Mutations in a minibinder against a phage tail tube protein domain

The target was the lambda phage tail tube protein N-terminal domain-containing protein from Sphingomonadaceae, possibly a single domain of it: MAGNSQAMTGLGIVIAMKATANATTYTDIGEPTDITPPQSMDDEIEVTHYNSPNGTKEFIGGLTDPGECTFTINYIPDGATERLILGAKALRKPRGFKLTWPNGVTWTFDLLIRGFQPTAPLNDRLTAEVTGRVSGSVVITPAPSGGA

The starting design was an 89-residue minibinder: ESEEERRRRLRSFYNPEERENIDLLREILEHWRELNEDGPISEKDRREFRRDLRPWVRFLRRLIRKYERKGRYEVAEYPRELLEELLRN

The site centered on the target's helical stretch from A80 to L91, flanked by D78, R92, K93, R95, A19 to A21 and T27. The binder faced it with its second helix (contacts from E17 to H31) and third helix (D45 to R62). All structures and binding effects described here, however plausible, are only computed predictions.

The first step, D45Q, changed a third-helix aspartate that formed a salt bridge with the target's R92. It scored below the starting design, which remained the current lead. Glutamine made no lasting contact, and the binder's E48 lost its bridge to the target's K89, suggesting that this basic patch needed the negative charge.

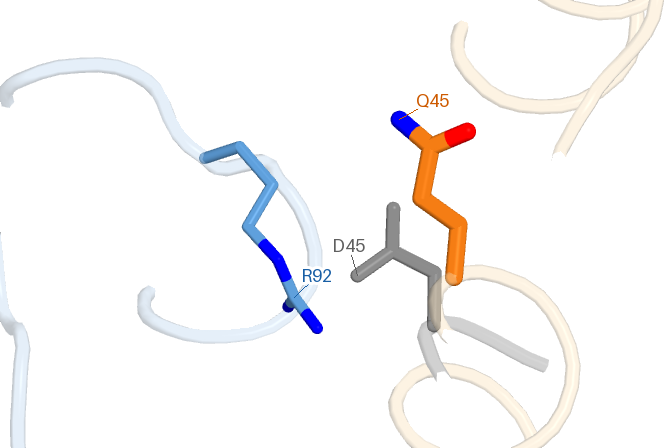
D45Q beside the target's R92, with the old side chain gray, the new one orange and target residues blue. In every panel, a dashed line is a polar contact in that particular model; the discussion ignores those that don't recur across predictions.

E27D shortened a second-helix glutamate that touched the target's A21 and L91, hydrogen-bonded to the A21 backbone and paired with R95. The predicted effect was strongly negative, and no reliable binding arrangement emerged. Aspartate kept the charge, so the missing reach was probably the problem.

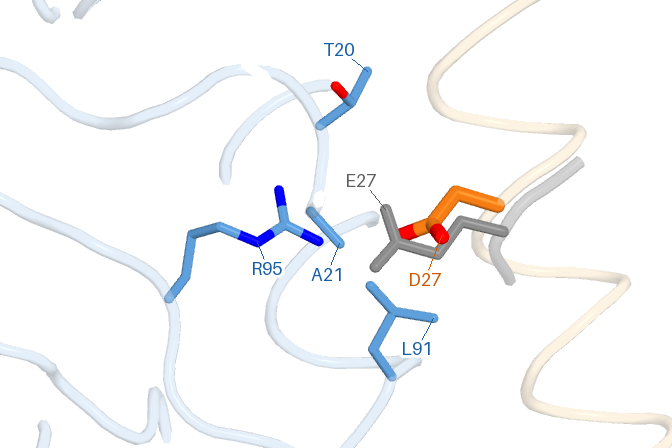
E27D with the target's T20, A21, L91 and R95.

R58K replaced a third-helix arginine that lay against the target's D78 in a salt bridge. The variant scored level with the current lead and was not kept. Lysine still touched D78 without the bridge, which therefore seemed dispensable.

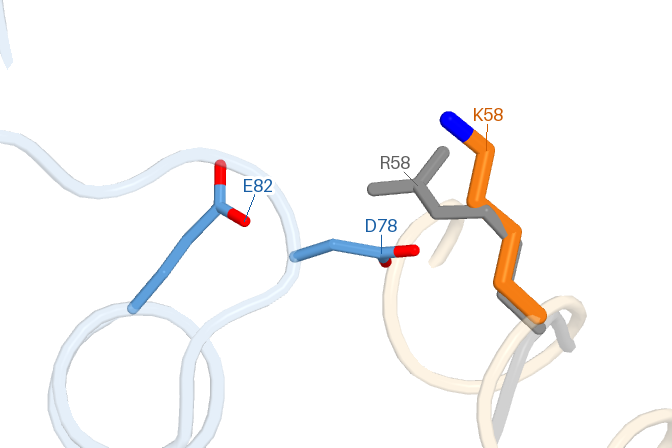
R58K with the target's D78 and E82.

The next step combined D52H and R62H in the third helix, where D52 paired with the target's K89, and R62 with its D78 while lying near the like-charged R83. The pair underperformed in silico. Both bridges disappeared: H52 rested on the target's L86 and H62 had no stable partner. Mostly neutral histidines likely substituted poorly for charges, though neither could be blamed alone.

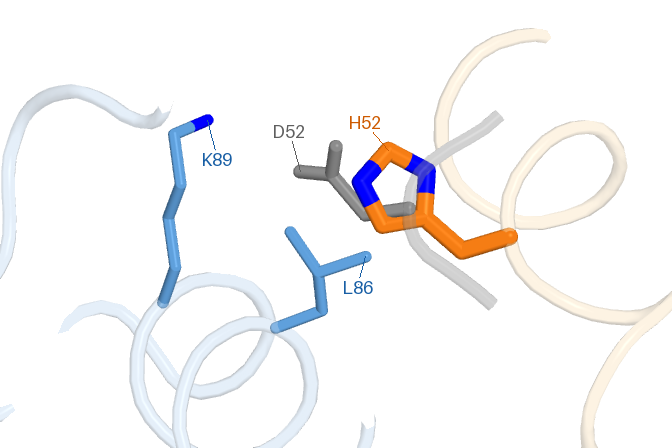
D52H with the target's L86 and K89.

E48W put tryptophan in place of a third-helix glutamate that bridged the target's K89 and R92. It scored below the current lead, and the complex could not be modelled with confidence. A bulky neutral ring was presumably a poor partner for two positive side chains.

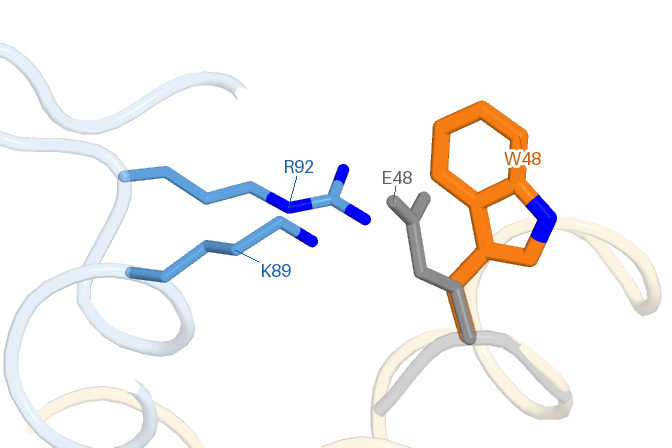
E48W with the target's K89 and R92.

E20V and R62K came together. The binder's E20, in the second helix, touched the target's A19 and hydrogen-bonded to its T27, while R62 paired with its D78. The predicted effect was neutral, and neither was kept. Valine only grazed the target's A19 and T20, and the binder's N21 lost its hydrogen bond to R83. Lysine held the D78 bridge without crowding R83, possibly offsetting those losses.

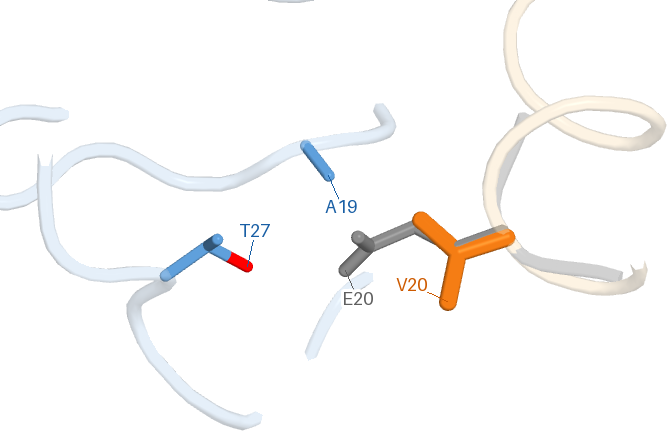
E20V with the target's A19 and T27.

E27M with E48N altered two binder glutamates, one reaching the target's A21, L91 and R95, the other its K89 and R92. This variant scored far below the current lead and gave no trustworthy pose. Removing two acids from a basic site was the likely cause, with their shares unresolved.

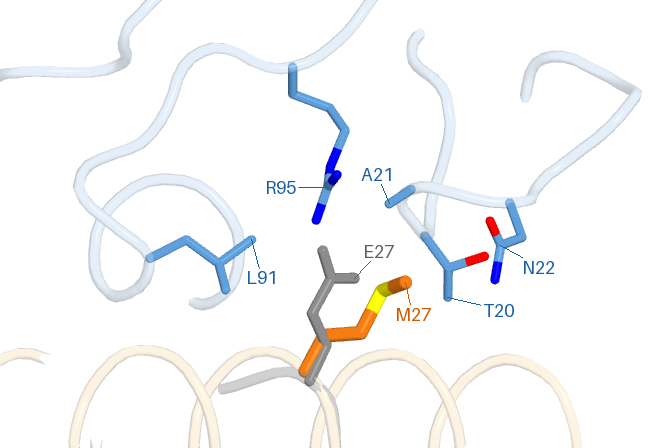
E27M, laid onto the earlier design's pose, with the target's T20, A21, N22, L91 and R95.

E20K reversed the charge of the glutamate beside the target's A19 and T27. The predicted effect was negative. Lysine merely brushed T27. Since the valine variant had also lacked the hydrogen bond, added positive charge near an already basic site may have been the greater cost.

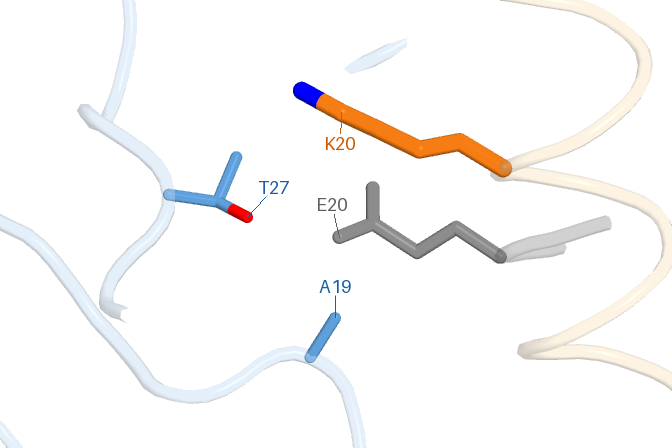
E20K with the target's A19 and T27.

H31N changed a second-helix histidine that contacted the target's L91 and K93 and hydrogen-bonded to the L91 backbone. It outperformed the starting design in silico and became the current lead. Asparagine kept that bond and added one to K93, so a compact amide apparently suited this edge. Elsewhere, the binder's L53 met the target's A90 and W56 bonded to the R83 backbone, while L24 slipped off L84 and E48 off K89.

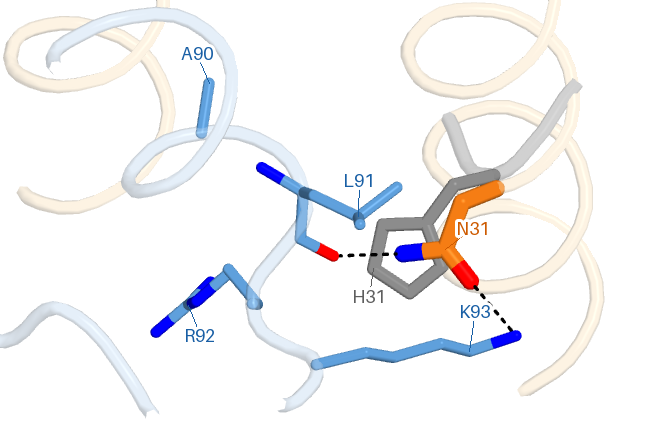
H31N with the target's A90, L91, R92 and K93.

L24I reshaped a second-helix leucine that by then only skimmed the target's A19, T20, L84 and G87. The predicted effect was positive, and the mutation was carried forward. Isoleucine settled against A19, its earlier branch perhaps filling the space better. The binder's N31 gained packing on the target's L91, although I28 lost it and W56 left G87.

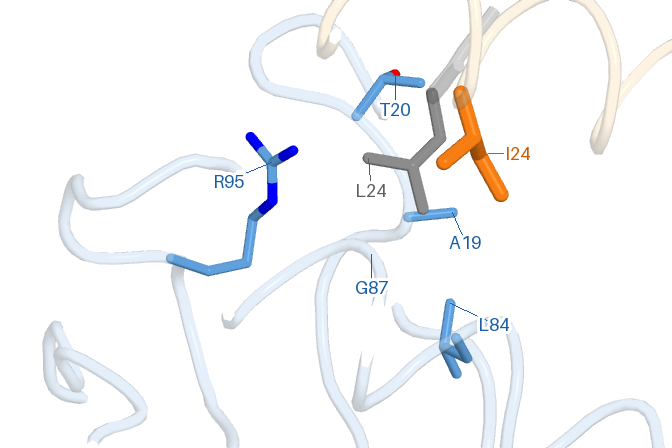
L24I with the target's A19, T20, L84, G87 and R95.

I28V and W56F shrank a residue in each helix. I28 touched the target's G87, and W56 lay on its R83 and bonded to that residue's backbone. Together they scored above the current lead, and both were adopted. V28 contacted G87, A90 and L91, and F56 covered R83 and G87. The binder's I24 also reached L84 and E27 reached L91, while F49 left A90. Glycine and alanine leave a shallow surface that smaller side chains may have approached more closely, but the credit could not be divided.

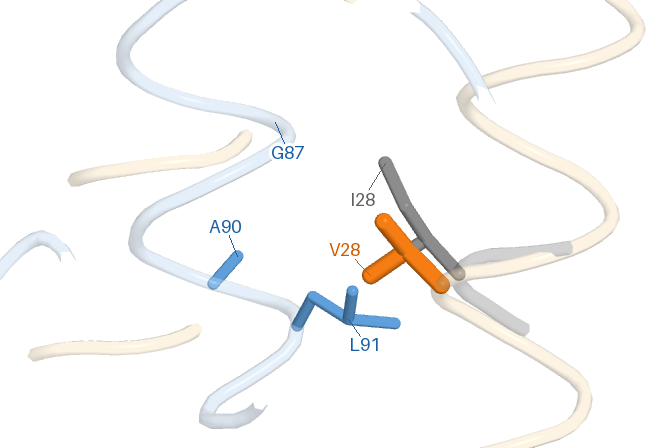
I28V with the target's G87, A90 and L91.

V28L enlarged the valine facing the target's G87, A90 and L91. It underperformed in silico. Leucine touched the same residues, but the binder's N31 lost its packing on K93, and F49 displaced L53 as a partner of A90. The extra bulk probably disturbed the neighboring fit.

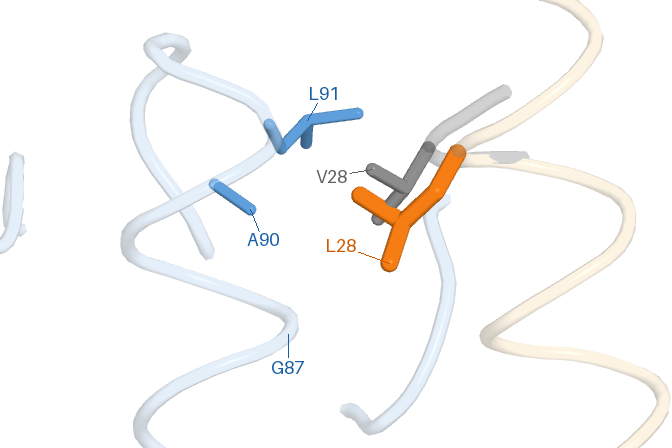
V28L with the target's G87, A90 and L91.

P16K replaced a second-helix proline that had no persistent contact with the target. The predicted result was essentially unchanged, and proline stayed. Lysine made no lasting contact either, as expected outside the interface.

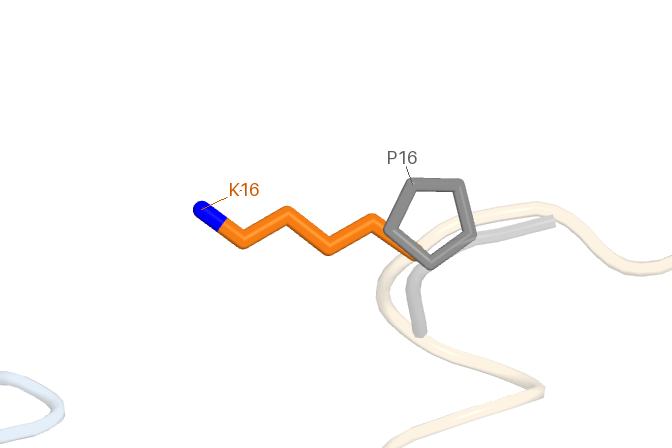
P16K, with no target residue close enough to be drawn.

E20Q neutralized the glutamate that touched the target's A19 and T27 and hydrogen-bonded to the latter. It scored on a par with the current lead and was not adopted. Glutamine preserved the A19 contact and the hydrogen bond, suggesting that negative charge was unnecessary here.

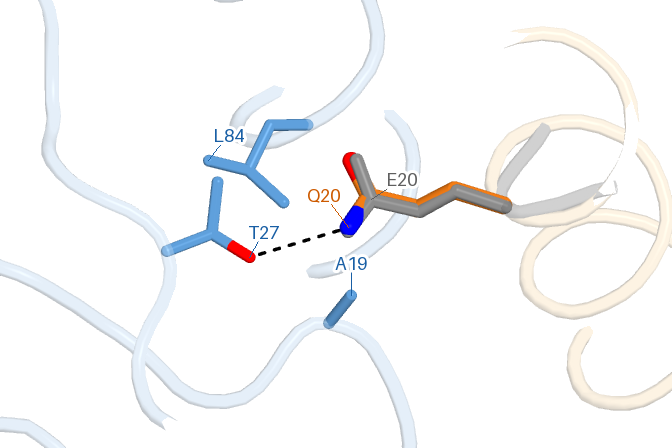
E20Q with the target's A19, T27 and L84.

V28F was paired with E48W. V28 sat on the target's G87, A90 and L91, and E48 bridged its R92. The predicted effect was negative. Phenylalanine retained only A90, tryptophan hardly reached K89 or R92, and the binder's N31 lost its bond to the L91 backbone. Excess bulk and lost charge may both have contributed, consistent with the earlier single mutations at these positions.

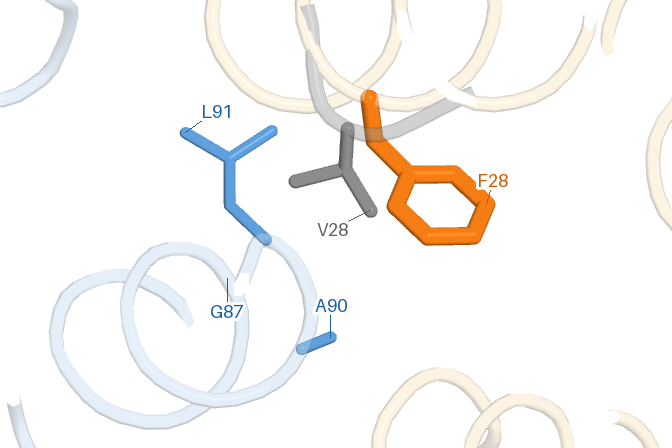
V28F with the target's G87, A90 and L91.

N21Y and I24L both fell in the second helix, where N21 lightly touched the target's R83 and I24 contacted its A19, L84 and G87. The combination underperformed badly in silico. Tyrosine lay against A80, R83 and L84 and bonded to the A80 backbone, while L24 lost A19 and the binder's V28 lost G87. The ring may have propped the helix away, and restoring leucine undid an earlier gain, but the contacts did not readily explain so large a drop.

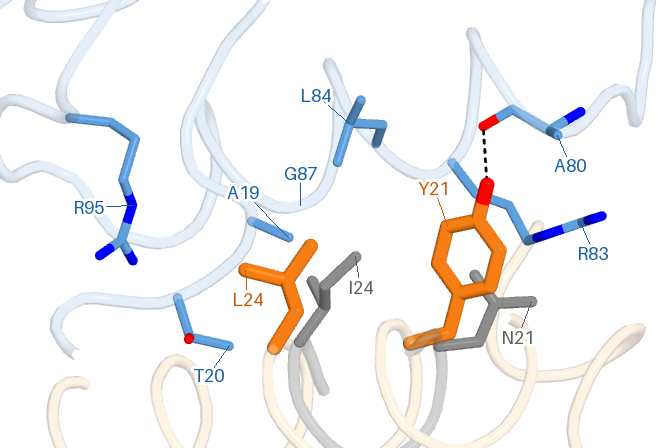
I24L and N21Y with the target's A19, T20, A80, R83, L84, G87 and R95.

E20T with D52I changed the binder's contacts with the target's A19 and T27, and with its L86 and salt-bridged K89, respectively. The variant scored far below the current lead. Threonine scarcely touched A19, isoleucine lay on L86 and A90, and the binder's E48 switched from R92 to K89. Given that valine had been tolerated at position 20 in another pair, losing the D52 charge was the likelier cause, though it was never tested alone.

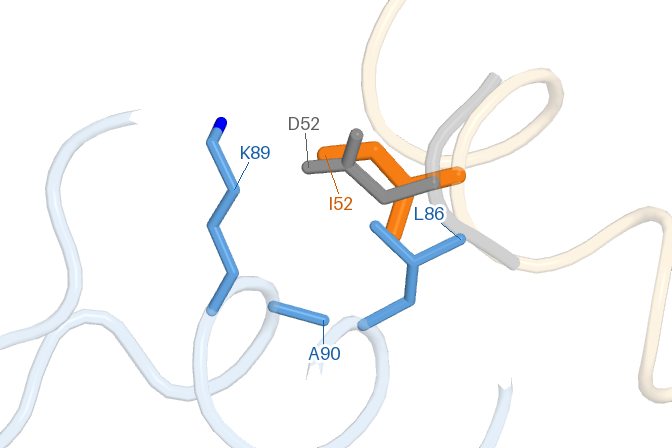
D52I with the target's L86, K89 and A90.

The best design carried L24I, I28V, H31N and W56F, and scored far above the start with a confidently predicted interface: ESEEERRRRLRSFYNPEERENIDILREVLENWRELNEDGPISEKDRREFRRDLRPFVRFLRRLIRKYERKGRYEVAEYPRELLEELLRN

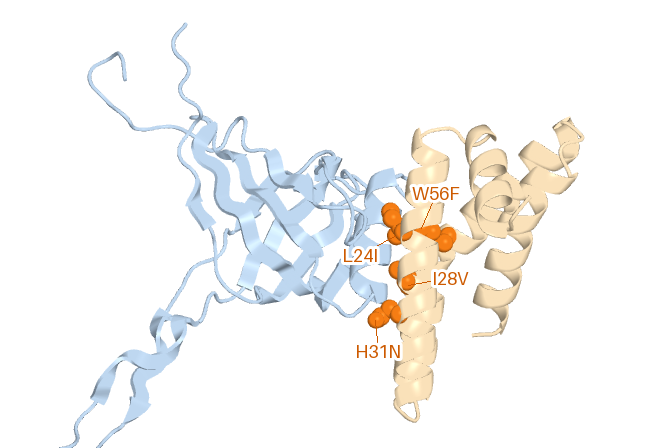
The whole final complex, with the target pale blue, the binder pale orange and side chains that differ from the start as orange spheres.

For this target, the predictions favored a compact hydrophobic center bordered by acids. The center was the binder's I24, V28 and F56, fitted against the target's A19 and its helix from R83 to L91, with N31 hydrogen-bonding to the target's L91 backbone and K93. Around it, the binder did best with a full-length glutamate at 27 for the target's R95, acids at 45 and 48 for R92, and probably an aspartate at 52 for K89.

Binder positions 16 and 58 tolerated lysine, as did 62 in a paired change, and position 20 accepted glutamine. The predictions argued against shortening E27, neutralizing the acids that faced basic residues, placing lysine at 20, enlarging V28, or combining tyrosine at 21 with leucine at 24.